# Designing a minibinder against a nucleotidyl transferase domain

A phenylalanine at the start of a helix is the landmark of this site on a polymerase nucleotidyl transferase domain-containing protein from an Anaerolineae bacterium. Hydrophobic side chains surround it, with charged ones farther out. All structures and changes in binding described here are computed, not measured.

Target: MARLTLLELIAEVQAFLRRLGATEAILFGSRARGEELLNSDVDLVIISPNFAGRTFPERLRLLQEQWTLPLFLEGLPYTPEEIEELRHSRGIVARALEEGIHIHCGCVYGEQIVRALRPEELP

Starting binder: MVEKIIEAARTNTKREFVEAFIDIAEAAPGISKKEDAIFEALYIAYFEGRNPEDIADEYYEEQ

Predicted complex (target, then binder):
């Protein structure tokens, strides 16, 4: 897989979420902004109630076990409850929630997806 | 544990740092809620480009 489009990446993230049993991810960073290099990392906030009761390193192990792309995953695994707290703080997660592409197991939301389908790019 | 994570952050690529981070934490099973919060803070600080030593100093002062 020498080059991965944003839409292909989103589909792979959706498959990853299904393997995890997670409901939503937010893609942020260079790939969400269209500024990525070929080998740029994939930056994701991953949201799942299944992270409850697991330590942060245990959650990272789960991400590592299920991630299949040859690109490095910078994963931030949180429960929905933790996300609601972090949303109101300052930091990388709050910025990701505001600026990122929101990906659900069967659909995609986010300003970057809307901008990638500009009028000149539509049929 | 904290010192090993800081050393990993100084000398490794991002991929190597995350692998080391998980390995170090797994070598200490049954970590407390406070220790878990510190691991999270160090991980986040690393990717925000902040100095993880500042996070570790706050942890030790609260002891």
């Amino acid at each position: 897989m020498a080059r991965l489009t944003l839409l292909e990446l989103i589909a792979e993230v959706q498959a990853f979420l299904r393997r995890l049993g997670a409901t939503e991810a937010i893609l942020f960073g260079s790939r969400a902004r269209g500024e990525e290099l070929l080998n740029s990392d994939v930056d994701l906030v991953i949201i799942s109630p299944n992270f409850a009761g697991r330590t942060f390193p245990e959650r990272l192990r789960l991400l590592q076990e299920q991630w299949t792309l040859p690109l490095f995953l910078e994963g931030l695994p949180y429960t929905p409850e933790e996300i609601e707290e972090l949303r109101h703080s300052r930091g990388i997660v709050a910025r990701a929630l505001e600026e990122g592409i929101h990906i659900h197991c069967g659909c995609v939301y986010g300003e970057q997806i809307v901008r990638a389908l500009r009028p000149e790019e539509l049929p | 544990m904290v010192e090993k994570i800081i050393e990993a952050a100084r000398t490794n690529t991002k991929r190597e740092f995350v692998e080391a981070f998980i390995d170090i934490a797994e070598a200490a099973p049954g970590i407390s809620k406070k220790e878990d919060a510190i691991f999270e803070a160090l991980y986040i600080a690393y990717f925000e480009g902040r100095n993880p030593e500042d996070i570790a100093d706050e942890y030790y002062e609260e002891q």

The 63-residue binder meets the target's Phe56 and its surroundings mainly through helices 2 and 3. Each mutant is built on and compared with the baseline, the best design so far.

## 1. F21M/I31V

This mutant ranks level with the baseline and is set aside. In binder helix 2, Phe21 rests on target Pro57 and Leu60, whereas methionine finds no lasting contact. Binder Phe39 picks up target Phe56 and Leu60, which may compensate. At loop position 31, valine touches target Thr55 as isoleucine did.

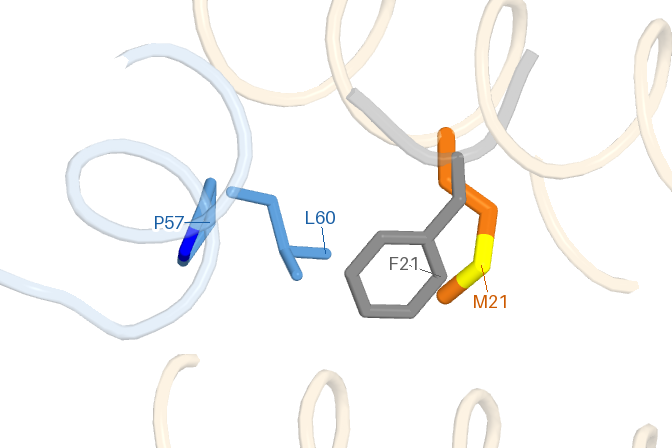
F21M near target Pro57 and Leu60, with the old side chain gray, the new one orange and target residues blue. In every panel, a dashed line is a polar contact in that particular model; some don't hold up in repeat predictions, and the text doesn't count them.

## 2. K14M/I22M/I44M

Predicted binding is essentially unchanged, so the baseline stays. In binder helix 2, Met14 gives up lysine's salt bridges to target Asp41 and Glu74 but lies against Phe72 and Glu74. Met22 adds target Pro57 to isoleucine's contacts with Leu60 and Arg61, while Met44, in helix 3, trades target Ile92 for Leu76. Gains and losses may cancel.

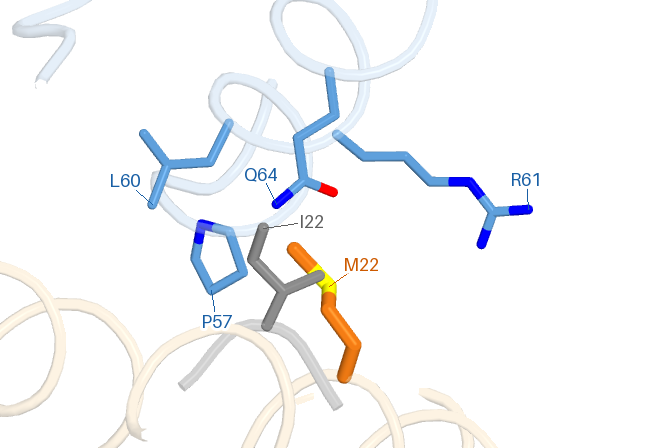
I22M with target Pro57, Leu60, Arg61 and Gln64.

## 3. E26M/E40F

The pair is a poorer predicted binder and is dropped. Binder Glu26, in helix 2, forms a salt bridge with target Arg61; methionine leans on Pro57 and Glu58 instead. In helix 3, Phe40 keeps glutamate's packing against target Phe56 and Tyr78 but cannot hydrogen-bond to the tyrosine. Either lost polar contact could be responsible.

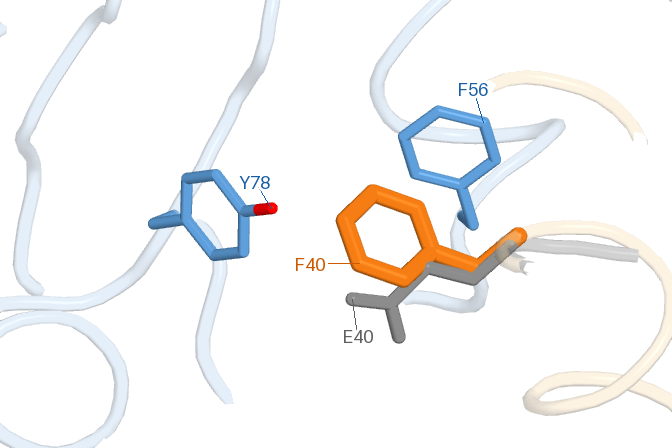
E40F beside target Phe56 and Tyr78.

## 4. V18M/D36L

These swaps come out behind in the prediction and are not kept. Binder Met18, in helix 2, retains valine's contact with target Phe72 and adds Leu60. In helix 3, Asp36 touches target Thr55 and hydrogen-bonds to the backbone of Phe56, while leucine only packs, against Thr55 and Pro57. Added hydrophobic contact may not repay the loss of that bond.

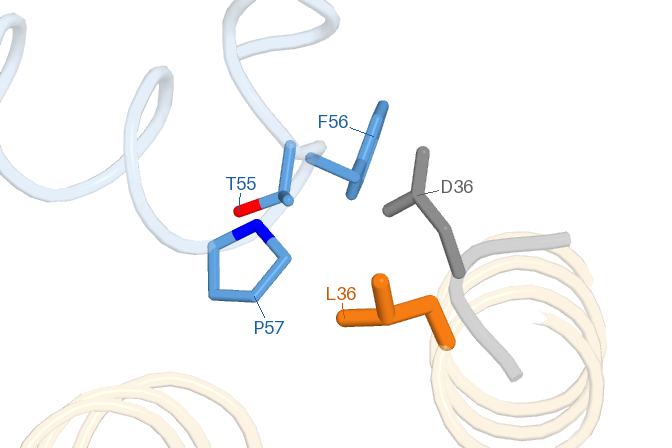
D36L with target Thr55, Phe56 and Pro57.

## 5. I38L/E40H

This mutant is predicted to boost binding and becomes the baseline. Both swaps lie in binder helix 3, where position 38 has no stable target contact before or after. His40 preserves glutamate's packing against target Phe56 and Tyr78 and its hydrogen bond to Tyr78. A ring that can also hydrogen-bond plausibly suits these aromatic neighbors, though Leu38 may contribute.

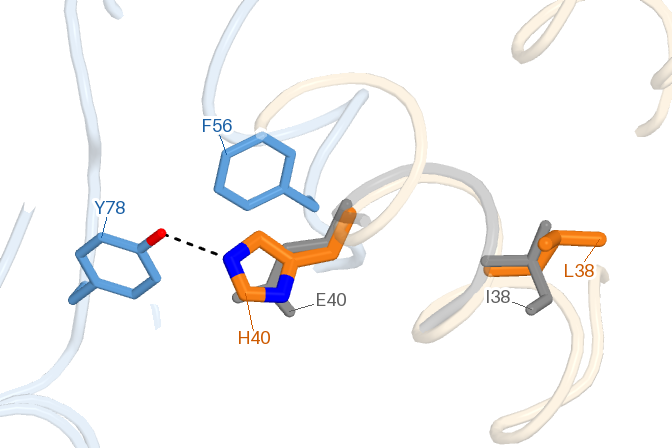
E40H and I38L, with target Phe56 and Tyr78.

## 6. E19Q/K34A

The result is a better predicted binder, and both swaps carry forward. Binder Glu19, in helix 2, only grazes target Gln64, but glutamine hydrogen-bonds to it, perhaps helped by an amide that can donate as well as accept. Position 34, in helix 3, makes no regular target contact either way. The gain comes despite binder Glu26 losing its salt bridge to target Arg61.

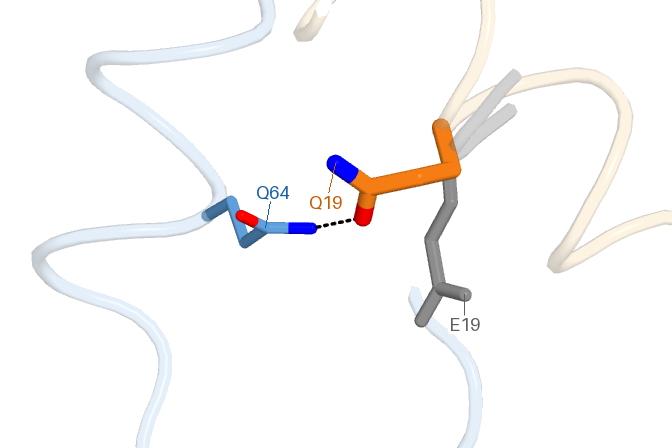
E19Q next to target Gln64.

## 7. V18A/I31L

Together these are predicted to diminish binding, leaving the baseline in place. Binder Ala18 still touches target Phe72, and Leu31 keeps isoleucine's contacts with target Thr55 and Pro57. The binder's Glu26 even regains its salt bridge. The contacts do not explain the decline, although alanine offers less surface than valine.

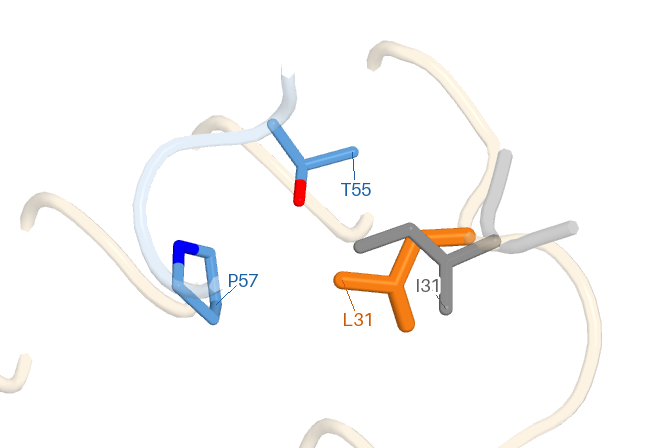
I31L against target Thr55 and Pro57.

## 8. E26R/E48D

The ranking hardly moves, and neither swap is adopted. Binder Arg26 largely withdraws from target Arg61, which glutamate lay against. In helix 3, Glu48 packs against target Ile92 and hydrogen-bonds to its backbone, but the shorter aspartate scarcely reaches it. Neither original contact appears essential.

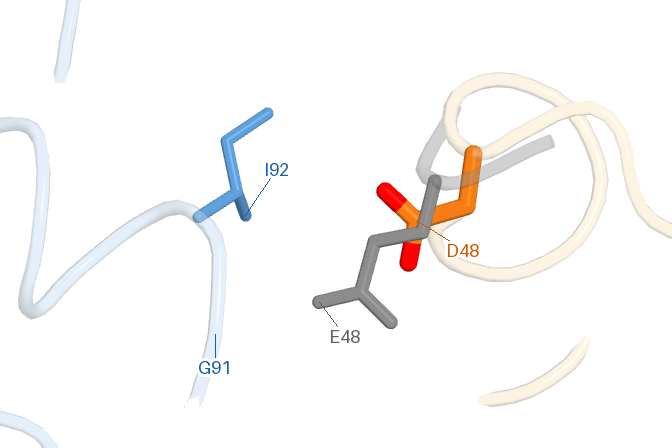
E48D near target Gly91 and Ile92.

## 9. R15F/F21Y

This mutant ranks worse and is discarded. The new helix 2 residues keep their predecessors' partners: binder Phe15 meets target Phe72, and Tyr21 meets target Pro57 and Leu60. Nearby, binder Ile22, Ile24 and Ala25 lose target Gln64, Pro57 and Glu58, respectively, while binder Asp23 and Glu26 gain salt bridges to target Arg61. The helix may be seated less well.

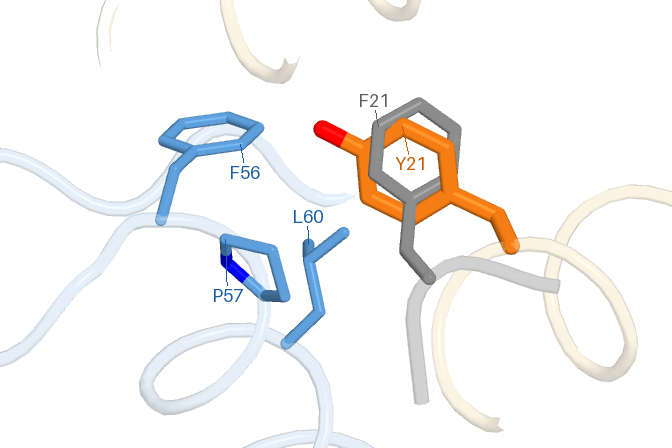
F21Y with target Phe56, Pro57 and Leu60.

## 10. A20L/L42M/F47R

The three swaps are predicted to stabilize the complex and enter the baseline. Binder positions 20 (helix 2) and 42 (helix 3) have no persistent target contact in either form. Phe47, in helix 3, lay against target Phe72 and Glu74. Arginine instead forms salt bridges with target Asp43 and Glu74 and packs along Glu74, Leu76 and Ile92.

A long chain with a positive tip suits this mix of hydrophobic and acidic residues. It is the likeliest source of the gain, though it is not tested alone.

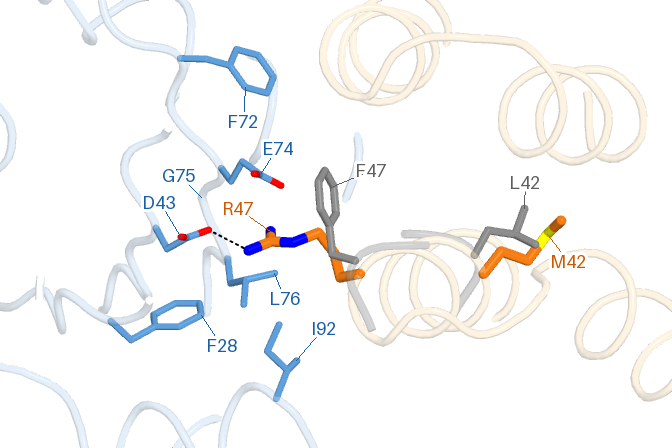
F47R and L42M, with target Phe28, Asp43, Phe72, Glu74, Gly75, Leu76 and Ile92.

## 11. R15E/R47A

This pair comes out far behind in the prediction and is rejected. Binder Ala47 loses arginine's salt bridges and merely brushes target Glu74 and Ile92. Glu15 still touches target Phe72, as arginine did. The losses support a role for binder Arg47, but both swaps remove positive charge from a binder facing an acidic patch.

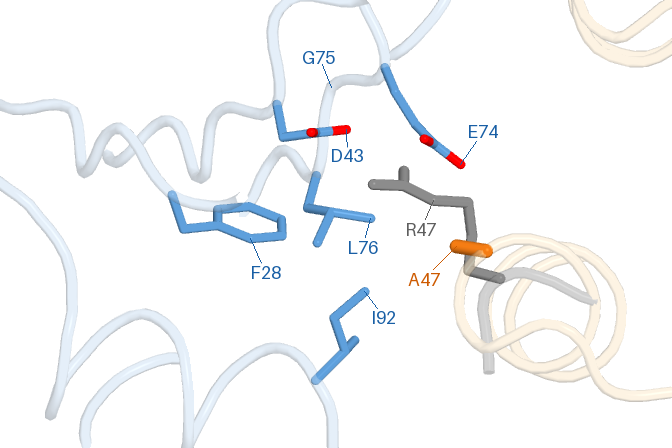
R47A with target Phe28, Asp43, Glu74, Gly75, Leu76 and Ile92.

## 12. D36H/E48R

The mutant is a much poorer predicted binder, so the baseline holds. Binder Asp36 and Glu48 had hydrogen-bonded to the target backbone at Phe56 and Ile92, respectively. No reliable binding arrangement emerges, so the new contacts are unknown. Aspartate suits the free backbone NH groups at the start of a helix, and histidine may be a poor substitute.

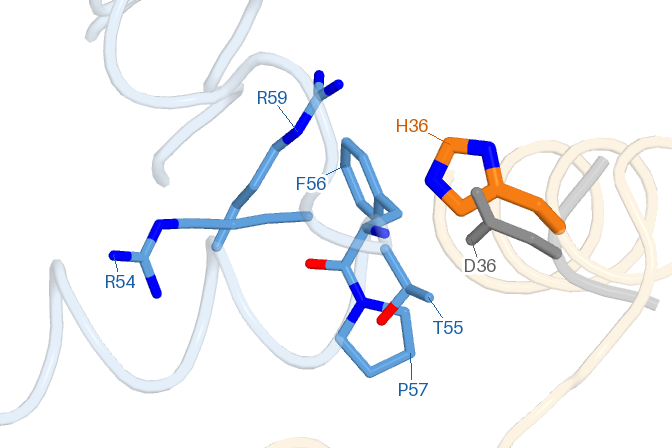
D36H near target Arg54, Thr55, Phe56, Pro57 and Arg59.

## 13. I24V/F39L/I44M

These swaps rank much worse and go no further. Binder Val24, in helix 2, keeps isoleucine's contact with target Pro57, and Leu39, in helix 3, packs against that proline where phenylalanine only skimmed it. Met44 again moves from target Ile92 to Leu76, as in the neutral mutant 2. These contacts leave the drop unexplained; the smaller side chains might weaken the binder's own core.

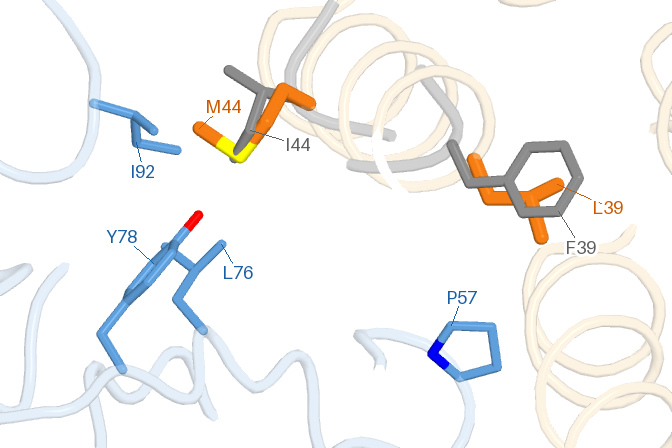
I44M and F39L, with target Pro57, Leu76, Tyr78 and Ile92.

## 14. K14N/A25V

Predicted binding diminishes sharply, and the baseline is retained. Binder Asn14 replaces lysine's salt bridges to target Asp41 and Glu74 with a hydrogen bond to Glu74. Ala25, in helix 2, nestles against target Pro57, Glu58 and Arg61, but valine touches only Pro57, and binder Ile24 and Ile31 lose that proline. Since mutant 2 tolerates losing the lysine, crowding by valine is a reasonable suspect.

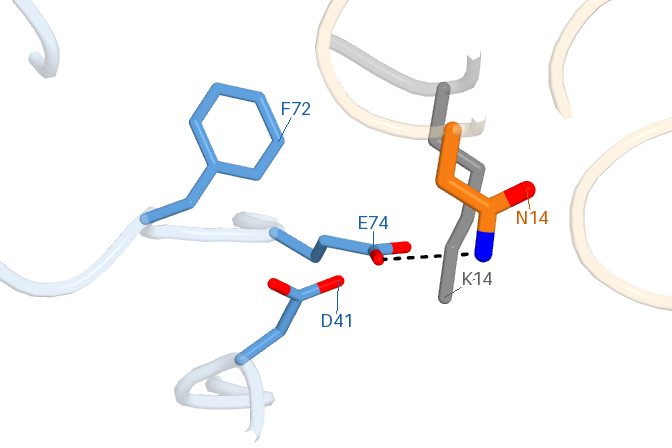
K14N with target Asp41, Phe72 and Glu74.

## 15. I22L/D36Y

The combination is predicted to destabilize the complex severely and is abandoned. Binder Ile22 had packed against target Leu60, Arg61 and Gln64, and Asp36 had bonded to the backbone of target Phe56. The mutant's placement is too uncertain to assign contacts. Every mutant lacking Asp36 falls behind, which points toward the tyrosine without clearing the leucine.

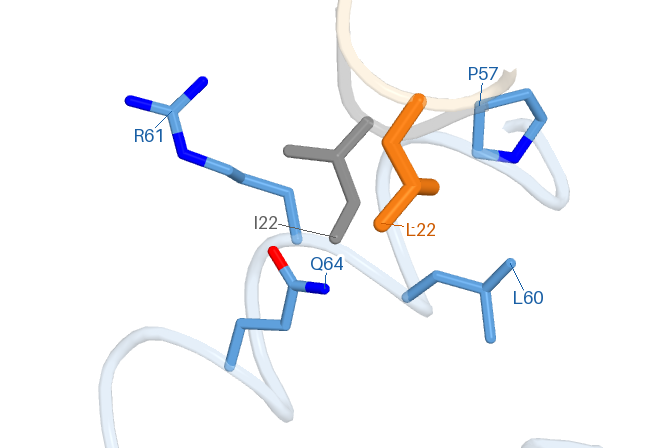
I22L near target Pro57, Leu60, Arg61 and Gln64.

## 16. H40L/Y43A/E48K

This mutant ranks far worse and is not taken up. Binder Tyr43, in helix 3, had covered target Phe56, Leu60 and Leu76, a surface alanine is too small to span. Leucine cannot supply His40's hydrogen bond to target Tyr78, and lysine reverses the charge of Glu48 beside target Ile92. Without a dependable model of the complex, these remain possible causes.

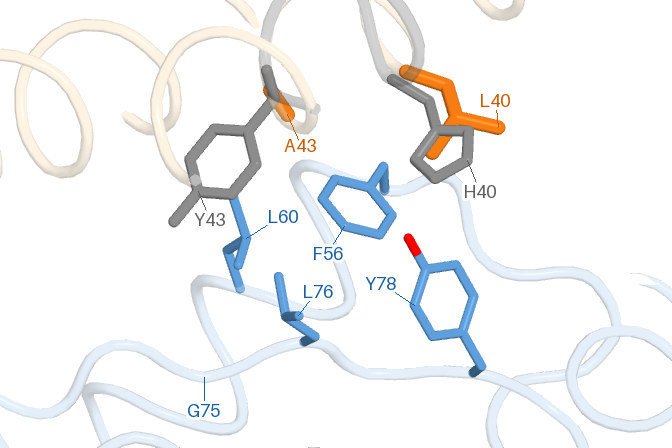
H40L and Y43A, with target Phe56, Leu60, Gly75, Leu76 and Tyr78.

## The best design

Mutant 10 is the best overall, carrying E19Q/A20L/K34A/I38L/E40H/L42M/F47R. It is a far better predicted binder than the start, with a confidently modelled interface.

Final binder: MVEKIIEAARTNTKREFVQLFIDIAEAAPGISKAEDALFHAMYIAYREGRNPEDIADEYYEEQ

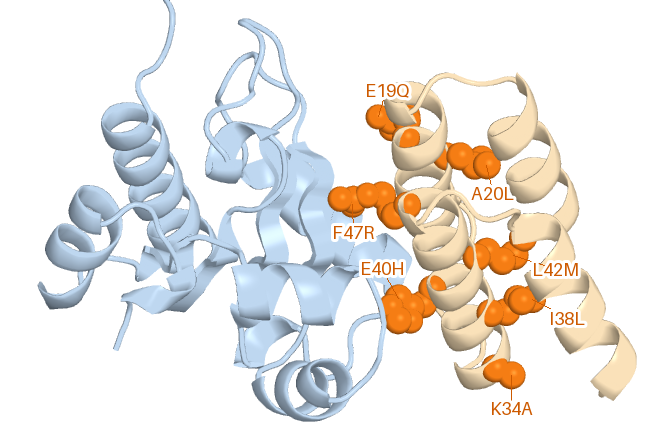
The final complex, with the target pale blue, the binder pale orange and side chains that differ from the start as orange spheres.

## What this target wants

The predictions favor a hydrophobic center with well-placed polar groups around it, though every swap was tested alongside others. Binder Tyr43, Phe21 and Ile22 cover the patch around target Leu60, Val18 meets target Phe72, and a small Ala25 fits beside target Pro57.

Around that center, they favor binder Asp36 for the backbone of target Phe56, a hydrogen-bonding ring such as His40 for target Tyr78, and an amide at Gln19 for target Gln64. The acidic patch of target Asp41, Asp43 and Glu74 suits long, positive side chains, supplied by binder Lys14 and especially Arg47.

Binder position 26 appears permissive, and position 48 tolerates a shorter acid. The predictions argue against replacing binder Asp36, enlarging Ala25, cutting Tyr43 or Arg47 down to alanine, using a purely hydrophobic residue at 40, or placing a positive charge at 48.